# Side-chain swaps in a minibinder against ribosomal protein bL33c

The target was large ribosomal subunit protein bL33c from Gracilaria tenuistipitata var. liui.

Target sequence: MSKSKGARIVITLECCCRNLNNITKKKSGIFRYTSTKNRKNTPNRIELMKFCPYCNKHQKFREIK

Starting binder: DGKILMAFLDVVADMLEMASDIRENRREIKKAKKAGDKKEIRRLRRENRKFRRIFAHQFRQMKALAKEAIKADPSKADYIYAVMRIMAQQ

Predicted complex (target, then binder):
Amino acid sequence: MSKSKGARIVITLECCCRNLNNITKKKSGIFRYTSTKNRKNTPNRIELMKFCPYCNKHQKFREIK
Amino acid sequence: DGKILMAFLDVVADMLEMASDIRENRREIKKAKKAGDKKEIRRLRRENRKFRRIFAHQFRQMKALAKEAIKADPSKADYIYAVMRIMAQQ
């Protein structure tokens, strides 16, 4: 599990809640996490479940830039 | 409940991974110095400057979540401050 030089990049994960109607616990704003990924092993944008404090529940987060 | 605390700890976990990346680059800089590879030294230093800026952004996010977690459960304040003190030393 050696890191390749230059393969690890910084990504932003954005909550997908703006695409959902009828969110019962809604405060303004879209929560974002800053993380990293290995570009060579995961060339496509990622989606995963993380806790969103604005929605007060686990939500799908999608990689943006 | 503990959901806000979980988000705080998720950010802490991301920060620990970033800190590990920074430490690995410092080790690679030592190797590049022994090899006399000035181009690699400059590349790794540029990368670490970028990583430290991201870490600073993550630190601000951690503090915002800490504030909300303490409001939700004041009994966790000492724990949360202890974690933040550790992260400030990374």
């Amino acid at each position: 599990m050696s890191k390749s030089k230059g393969a690890r990049i910084v990504i932003t994960l954005e909550c997908c809640c703006r695409n959902l109607n009828n969110i019962t616990k809604k405060k303004s704003g879209i929560f974002r996490y800053t993380s990293t990924k290995n570009r060579k092993n995961t060339p496509n944008r990622i989606e995963l479940m993380k806790f969103c404090p604005y929605c007060n529940k686990h939500q799908k987060f999608r990689e943006i830039k | 409940d503990g959901k806000i605390l979980m988000a705080f700890l998720d950010v802490v976990a991301d920060m620990l991974e970033m800190a590990s990346d920074i430490r690995e680059n410092r080790r690679e800089i030592k190797k590049a110095k022994k090899a006399g590879d000035k181009k690699e030294i400059r590349r790794l230093r540029r990368e670490n400057r970028k990583f430290r800026r991201i870490f600073a952004h993550q630190f601000r996010q951690m503090k915002a979540l800490a504030k909300e977690a303490i409001k939700a459960d004041p009994s966790k304040a000492d724990y949360i401050y202890a974690v933040m003190r550790i992260m400030a030393q990374q």

All structures and outcomes here were computed rather than measured, with each effect judged by comparing predicted interfaces.

## 1. E17H and L65A

Against the target, the E17H/L65A form was predicted to perform as poorly as the starting design, which served as the first template. The swaps removed a charge from helix 1 and shortened a hydrophobic side chain on helix 2. Neither sequence could be placed reliably on the target, so there were no contacts to compare.

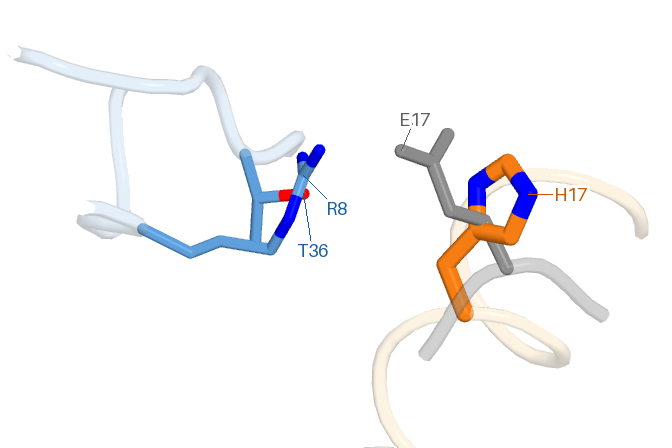
Binder swap E17H, with the old side chain gray, the new one orange, and target R8 and T36 blue. Throughout, dashed lines are the polar contacts of just the one model drawn; a bond that most other predictions lack is treated as absent in the text.

## 2. A7M and E24D

All told, the A7M/E24D variant was expected to bind no differently from the template. Enlarging one helix 1 side chain and shortening another left the binding mode unresolved.

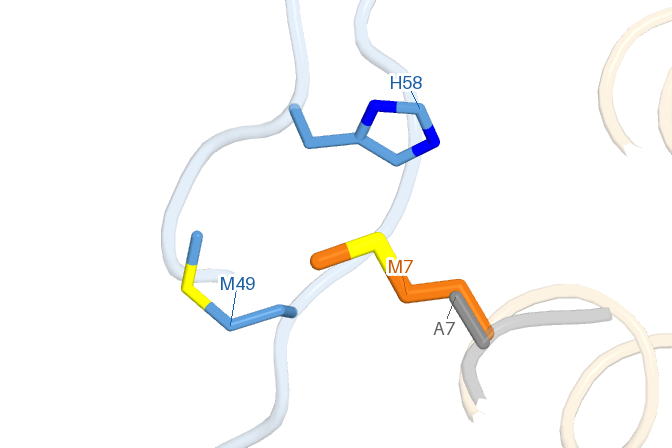
A7M with target M49 and H58, the old binder superposed on the new pose.

## 3. M18N and E24D

For the modelled complex, M18N with E24D was an affinity-neutral change. The shorter acid now came with a small amide in place of a helix 1 methionine, but the binder still lacked a credible position, and the template stayed.

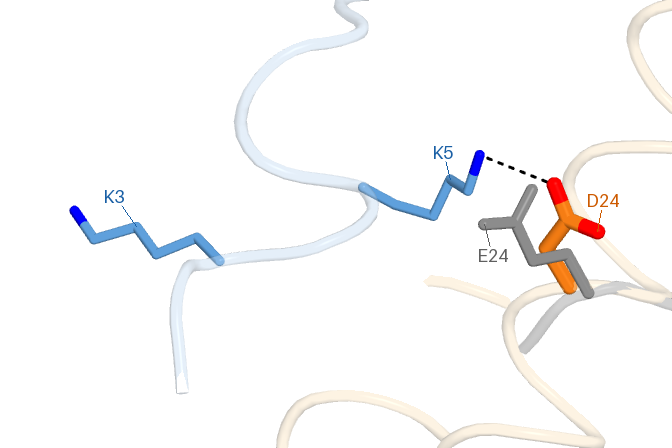
E24D with target K3 and K5.

## 4. I4F, V11F and E24Q

Relative to the template, I4F, V11F and E24Q made the predicted interaction neither stronger nor weaker. Helix 1 gained aromatic surface and lost a charge without settling anywhere convincing, and the swaps were dropped.

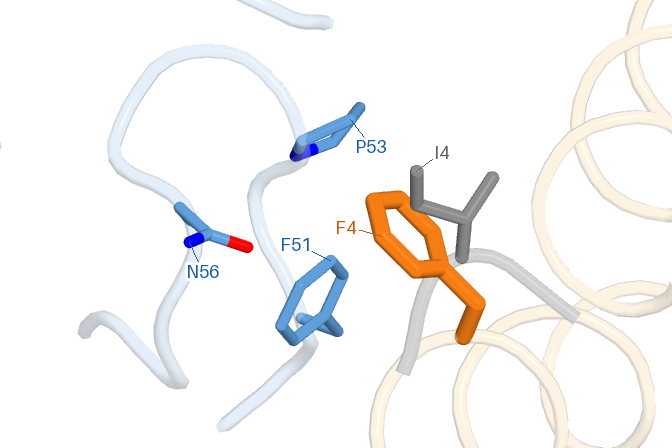
I4F with target F51, P53 and N56.

## 5. E40K, Q61N and E68V

It seemed from the prediction that the E40K/Q61N/E68V variant bound more strongly than the template. A defined complex emerged, in which binder N61 lay against target F31 and hydrogen-bonded to the backbone of target R32, while binder V68 met target F51. Binder K40, also on helix 2, made no lasting contact.

Valine plausibly suited an aromatic neighbour better than glutamate had, and asparagine's short amide is a good partner for a strand backbone. The swaps came together, however, so none could be credited alone. This variant became the template.

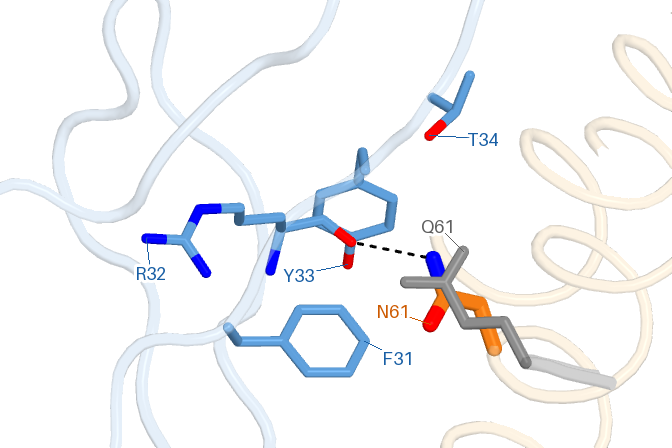
Q61N with target F31, R32, Y33 and T34.

## 6. I4M and I54N

The I4M/I54N form was computed to perform on a par with the template. Binder M4 leaned on target F51, as isoleucine had. On helix 2, N54 kept the contacts with target V10 and T34 and added hydrogen bonds to T34 and the S35 backbone.

The binder also shifted, gaining a salt bridge from its E28 to target K5 but losing the hydrogen bond from its D14 to target S35. The new bonds may only have repaid the cost of taking an amide out of water. Neither swap was kept.

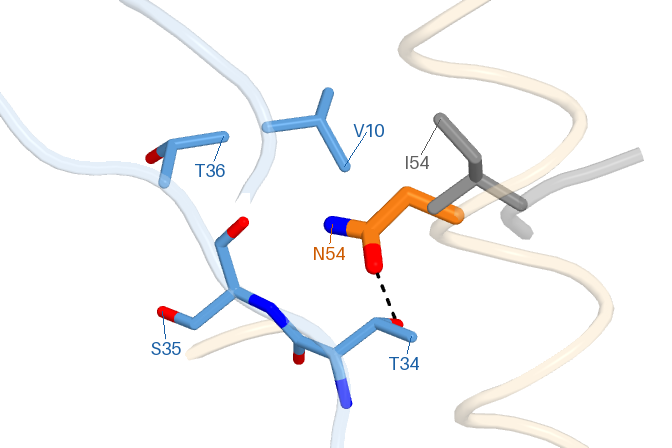
I54N with target V10, T34, S35 and T36.

## 7. Q58N

Overall, the Q58N variant was predicted to bind about as well as the template. Either amide reached from helix 2 to hydrogen-bond with the backbone of target T34, suggesting some latitude in length. A new salt bridge between binder D10 and target K50 brought no evident benefit, and Q58 stayed.

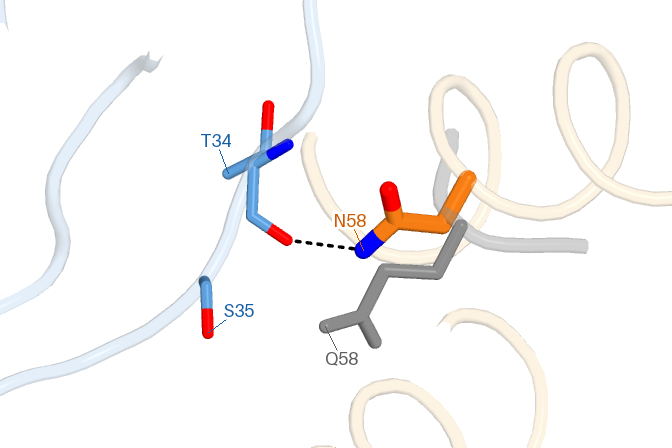
Q58N with target T34 and S35.

## 8. I4R, A7Y and I54L

For the complex, I4R/A7Y/I54L was a sharply affinity-reducing change in the prediction. In the template, binder I4 rested on target F51, binder A7 grazed target Y33 and F51, and binder I54 covered target V10 and T34. The variant had no dependable binding mode. Tyrosine may have crowded the aromatic patch, though the new charge or the altered branching could also have contributed.

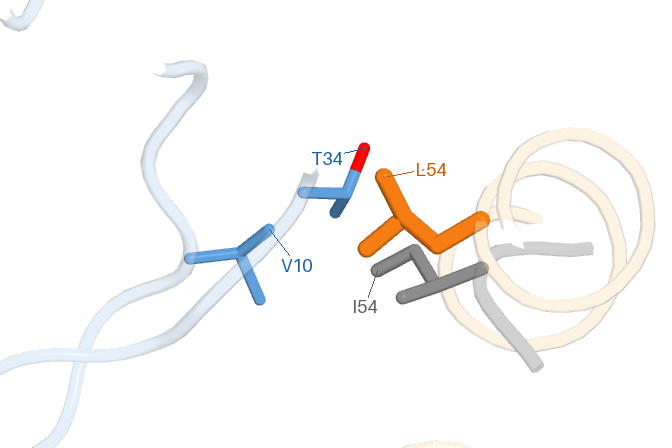
I54L with target V10 and T34.

## 9. M18L, D21F and L65A

Compared with the template, M18L, D21F and L65A probably made the modelled interaction weaker. On helix 1, D21 had formed a salt bridge with target R8, and M18 had brushed target T36. In the shifted pose, both replacements lay against target V10, with the phenylalanine also reaching T36.

Binder L65 had spanned target Y33, F51 and P53, whereas alanine met only F31. The new hydrophobic contacts may not have made up for that loss, and the template stood.

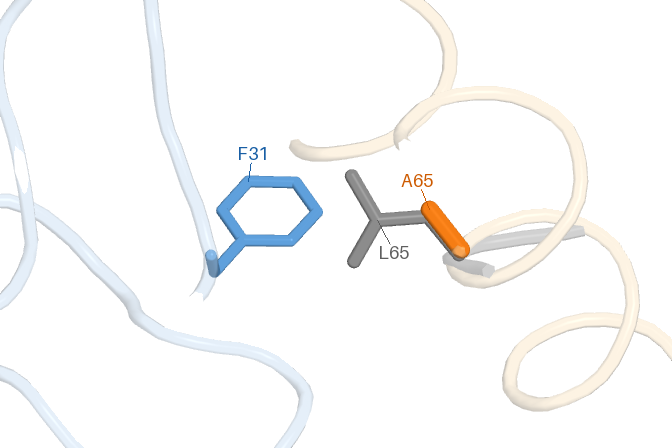
L65A with target F31, the old binder superposed on the new pose.

## 10. A7I

The A7I variant appeared, by computation, to bind far less strongly than the template. Alanine had only skimmed target Y33 and F51, yet with isoleucine the binder could no longer be positioned reliably. That light contact probably marked a tight space, with no room for a β-branched side chain. Isoleucine's lower helix propensity may have added to the cost.

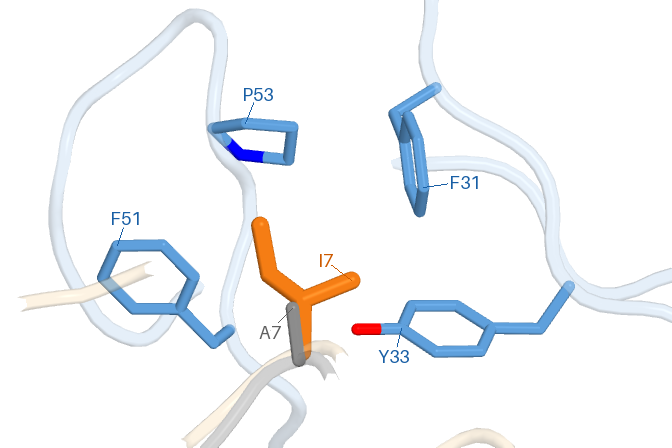
A7I with target F31, Y33, F51 and P53, the old binder superposed on the new pose.

## 11. I4Q

Against the target, the I4Q form was predicted to perform better than the template. Glutamine preserved isoleucine's contact with target F51 and added a hydrogen bond to target N56. Its methylenes and polar tip seemed to suit a site where a ring sat beside an amide.

Binder K3 and A7 also settled against target F51, although binder D14 lost its bond to target S35 and binder E17 its salt bridge to target R8. I4Q was carried into the template.

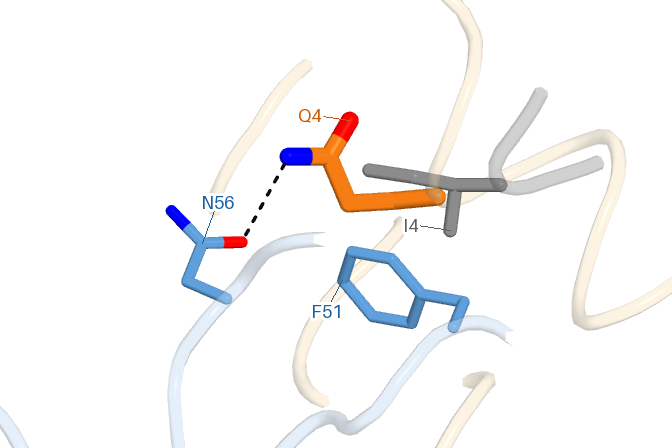
I4Q with target F51 and N56.

## 12. D21L

All told, the D21L variant was expected to bind no differently. Aspartate had lain against target R8 and paired with its charge, while leucine scarcely reached it. The salt bridge thus looked dispensable, as exposed ion pairs often are. The template kept D21.

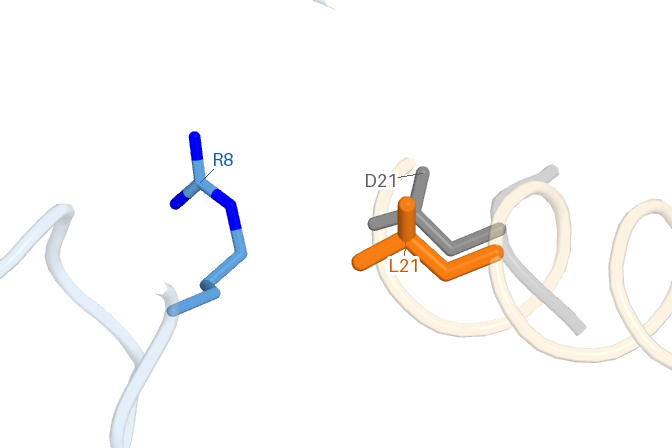
D21L with target R8.

## 13. Q4L, M18H and F51D

In the modelled complex, Q4L/M18H/F51D was a strongly affinity-reducing change, leaving no trustworthy pose. Leucine could not reproduce glutamine's hydrogen bond to target N56. Histidine replaced a methionine in slight contact with target R8 and T36, and aspartate removed the binder's own F51 ring, which had reached from helix 2 to target R8. Any of these could have mattered, and all were discarded.

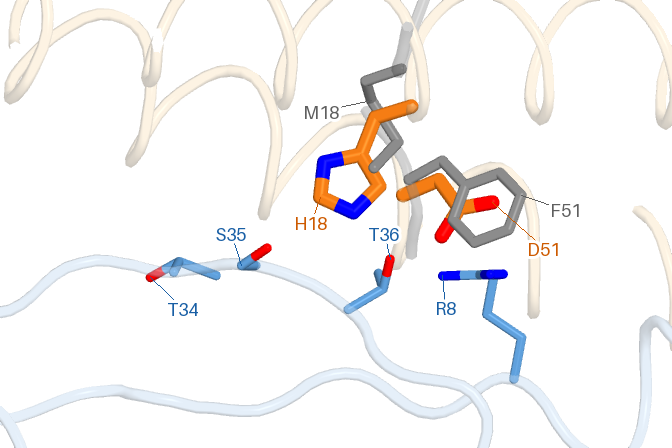
Binder swaps M18H and F51D with target R8, T34, S35 and T36.

## 14. K3Q, M18Q and F51E

Relative to the template, K3Q, M18Q and F51E probably weakened the predicted interaction. Binder Q3 kept lysine's contact with target F51 and hydrogen-bonded to target H58, while binder Q18 bonded to target R8. Binder E51 traded the ring's contact with R8 for a salt bridge to target K5. These polar pairings may have been worth less than the hydrophobic surface given up, and the template was unchanged.

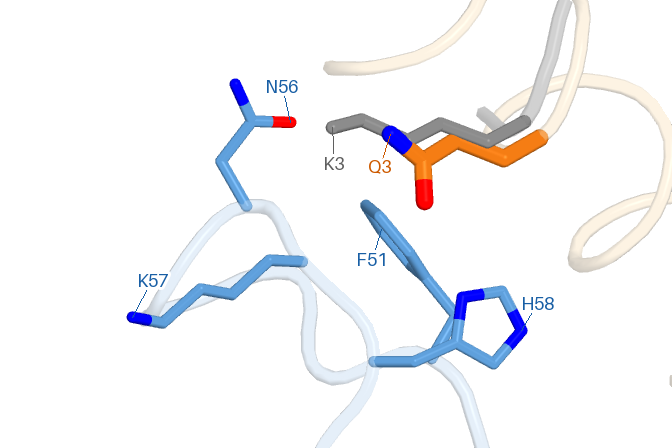
Binder swap K3Q with target F51, N56, K57 and H58.

## 15. D14T, M18L and L65K

It seemed from the prediction that the D14T/M18L/L65K variant bound much less strongly, and its placement became uncertain. In the template, binder D14 had no persistent partner and M18 only a marginal hold, but L65 sat among target Y33, F51 and P53. A charge in that hydrophobic patch was the likeliest cause, though it was never tested alone.

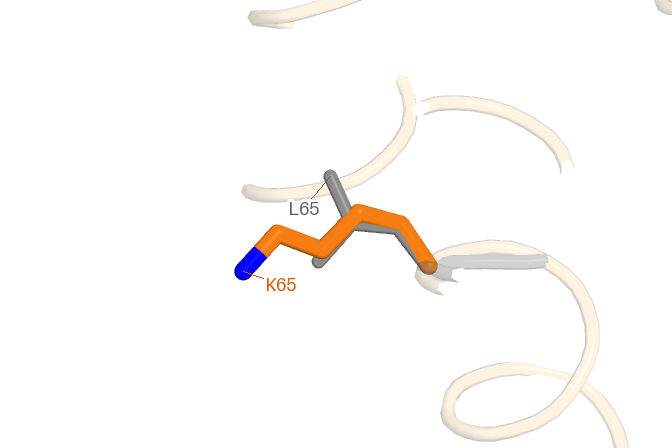
L65K, with the old binder superposed on the new pose and no target residue near enough to draw.

## 16. I54L, V68A and Y81N

The I54L/V68A/Y81N form was computed to perform far worse than the template, and it had no well-defined pose. Binder I54 had contacted target V10 and T34, and binder V68 target P53. Y81, on helix 3, had no stable target partner but might have supported the fold. Leucine at position 54 had now featured in two large losses, which made it suspect without proving it responsible.

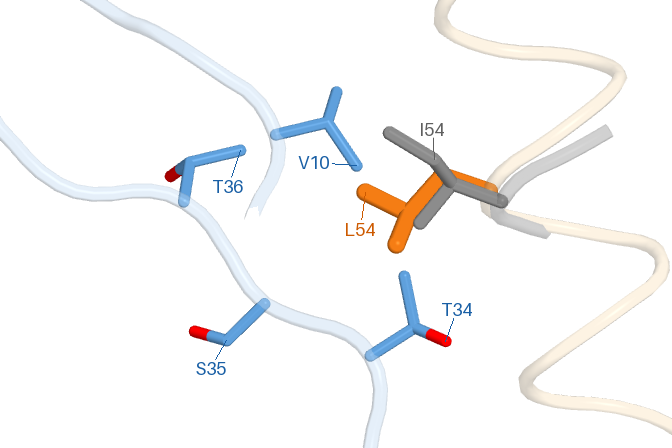
I54L with target V10, T34, S35 and T36.

## 17. K3P, D21F and H57Q

On balance, the K3P/D21F/H57Q variant was predicted to bind much like the template. Proline loosened lysine's contact with target F51, and was perhaps tolerated because it lay near the start of helix 1. Binder F21 gave up aspartate's salt bridge but lay along target K5 and R8. On helix 2, Q57 kept histidine's contact with target T34 and added a hydrogen bond. None was carried forward.

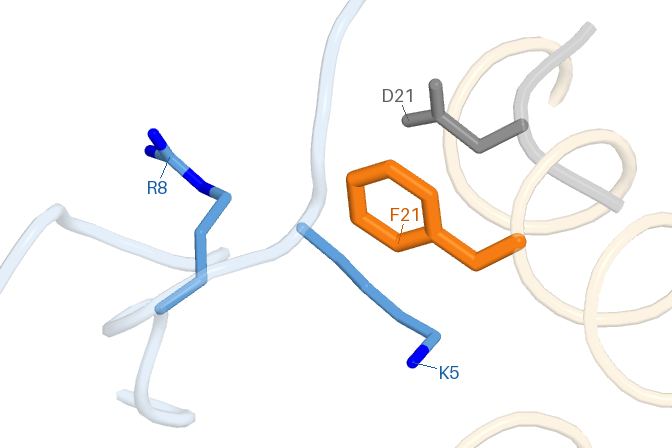
D21F with target K5 and R8.

## 18. D21L and I54A

For the binder in complex with the target, D21L with I54A was predicted to be a strongly affinity-enhancing change. Binder L21 rested on target R8 without the salt bridge, and binder A54 still reached target V10 and T34. The binder's M18, E24 and F51 gained contacts with target S35, K5 and V10, respectively, while its K50 left target V10 and its V68 left target P53.

D21L alone had been neutral on this template, so the gain pointed to I54A, at least alongside L21. The smaller side chain may have let both helices sit more snugly on the target's strands. Both swaps were kept.

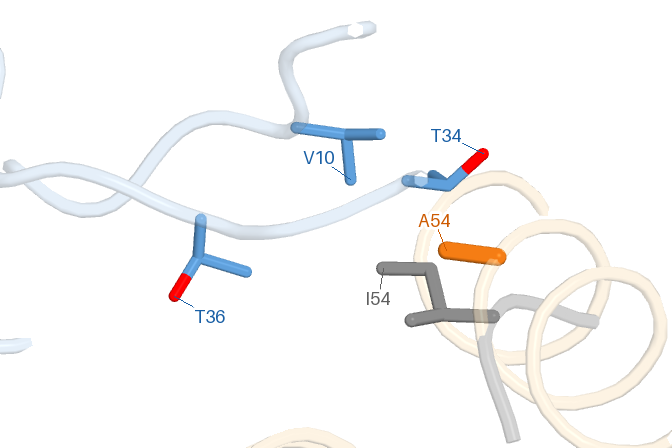
I54A with target V10, T34 and T36.

## The resulting design and the target's preferences

Variant 18 was the best overall, with far stronger predicted binding than the start. It carried I4Q, D21L, E40K, I54A, Q61N and E68V.

Final sequence: DGKQLMAFLDVVADMLEMASLIRENRREIKKAKKAGDKKKIRRLRRENRKFRRAFAHQFRNMKALAKVAIKADPSKADYIYAVMRIMAQQ

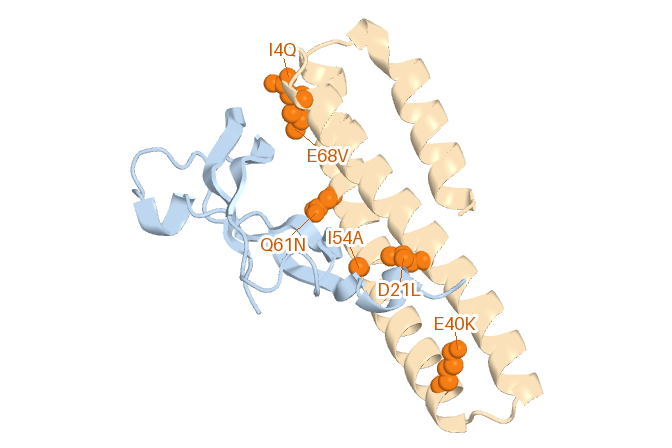
The whole final complex, with the target pale blue, the binder pale orange, and side chains that differ from the start as orange spheres.

Over the target's Y33, F51 and P53 patch, the predictions favored nonpolar binder residues: A7, V11, L65 and V68. Single swaps gave the clearest evidence, supporting a small side chain at position 7 and, at position 4, a glutamine able to touch target F51 while bonding to N56.

Along the target strand from R32 to S35, the favored design used polar side chains. Binder N61 and Q58 bonded to the backbone, with asparagine also serving at 58, while binder H57 and D14 bonded to target T34 and S35. Near target V10, T34 and T36, the predictions preferred alanine at binder position 54, accompanied by the binder's hydrophobic M18 and F51. Position 21 did not need a charge to face target R8.

The predictions argued against bulk at binder position 7. Less certainly, since these swaps came in combinations, they also disfavored leucine at 54, alanine or lysine at 65, and polar replacements at 18 and 51. Extra hydrogen bonds and salt bridges were no guarantee of stronger predicted binding.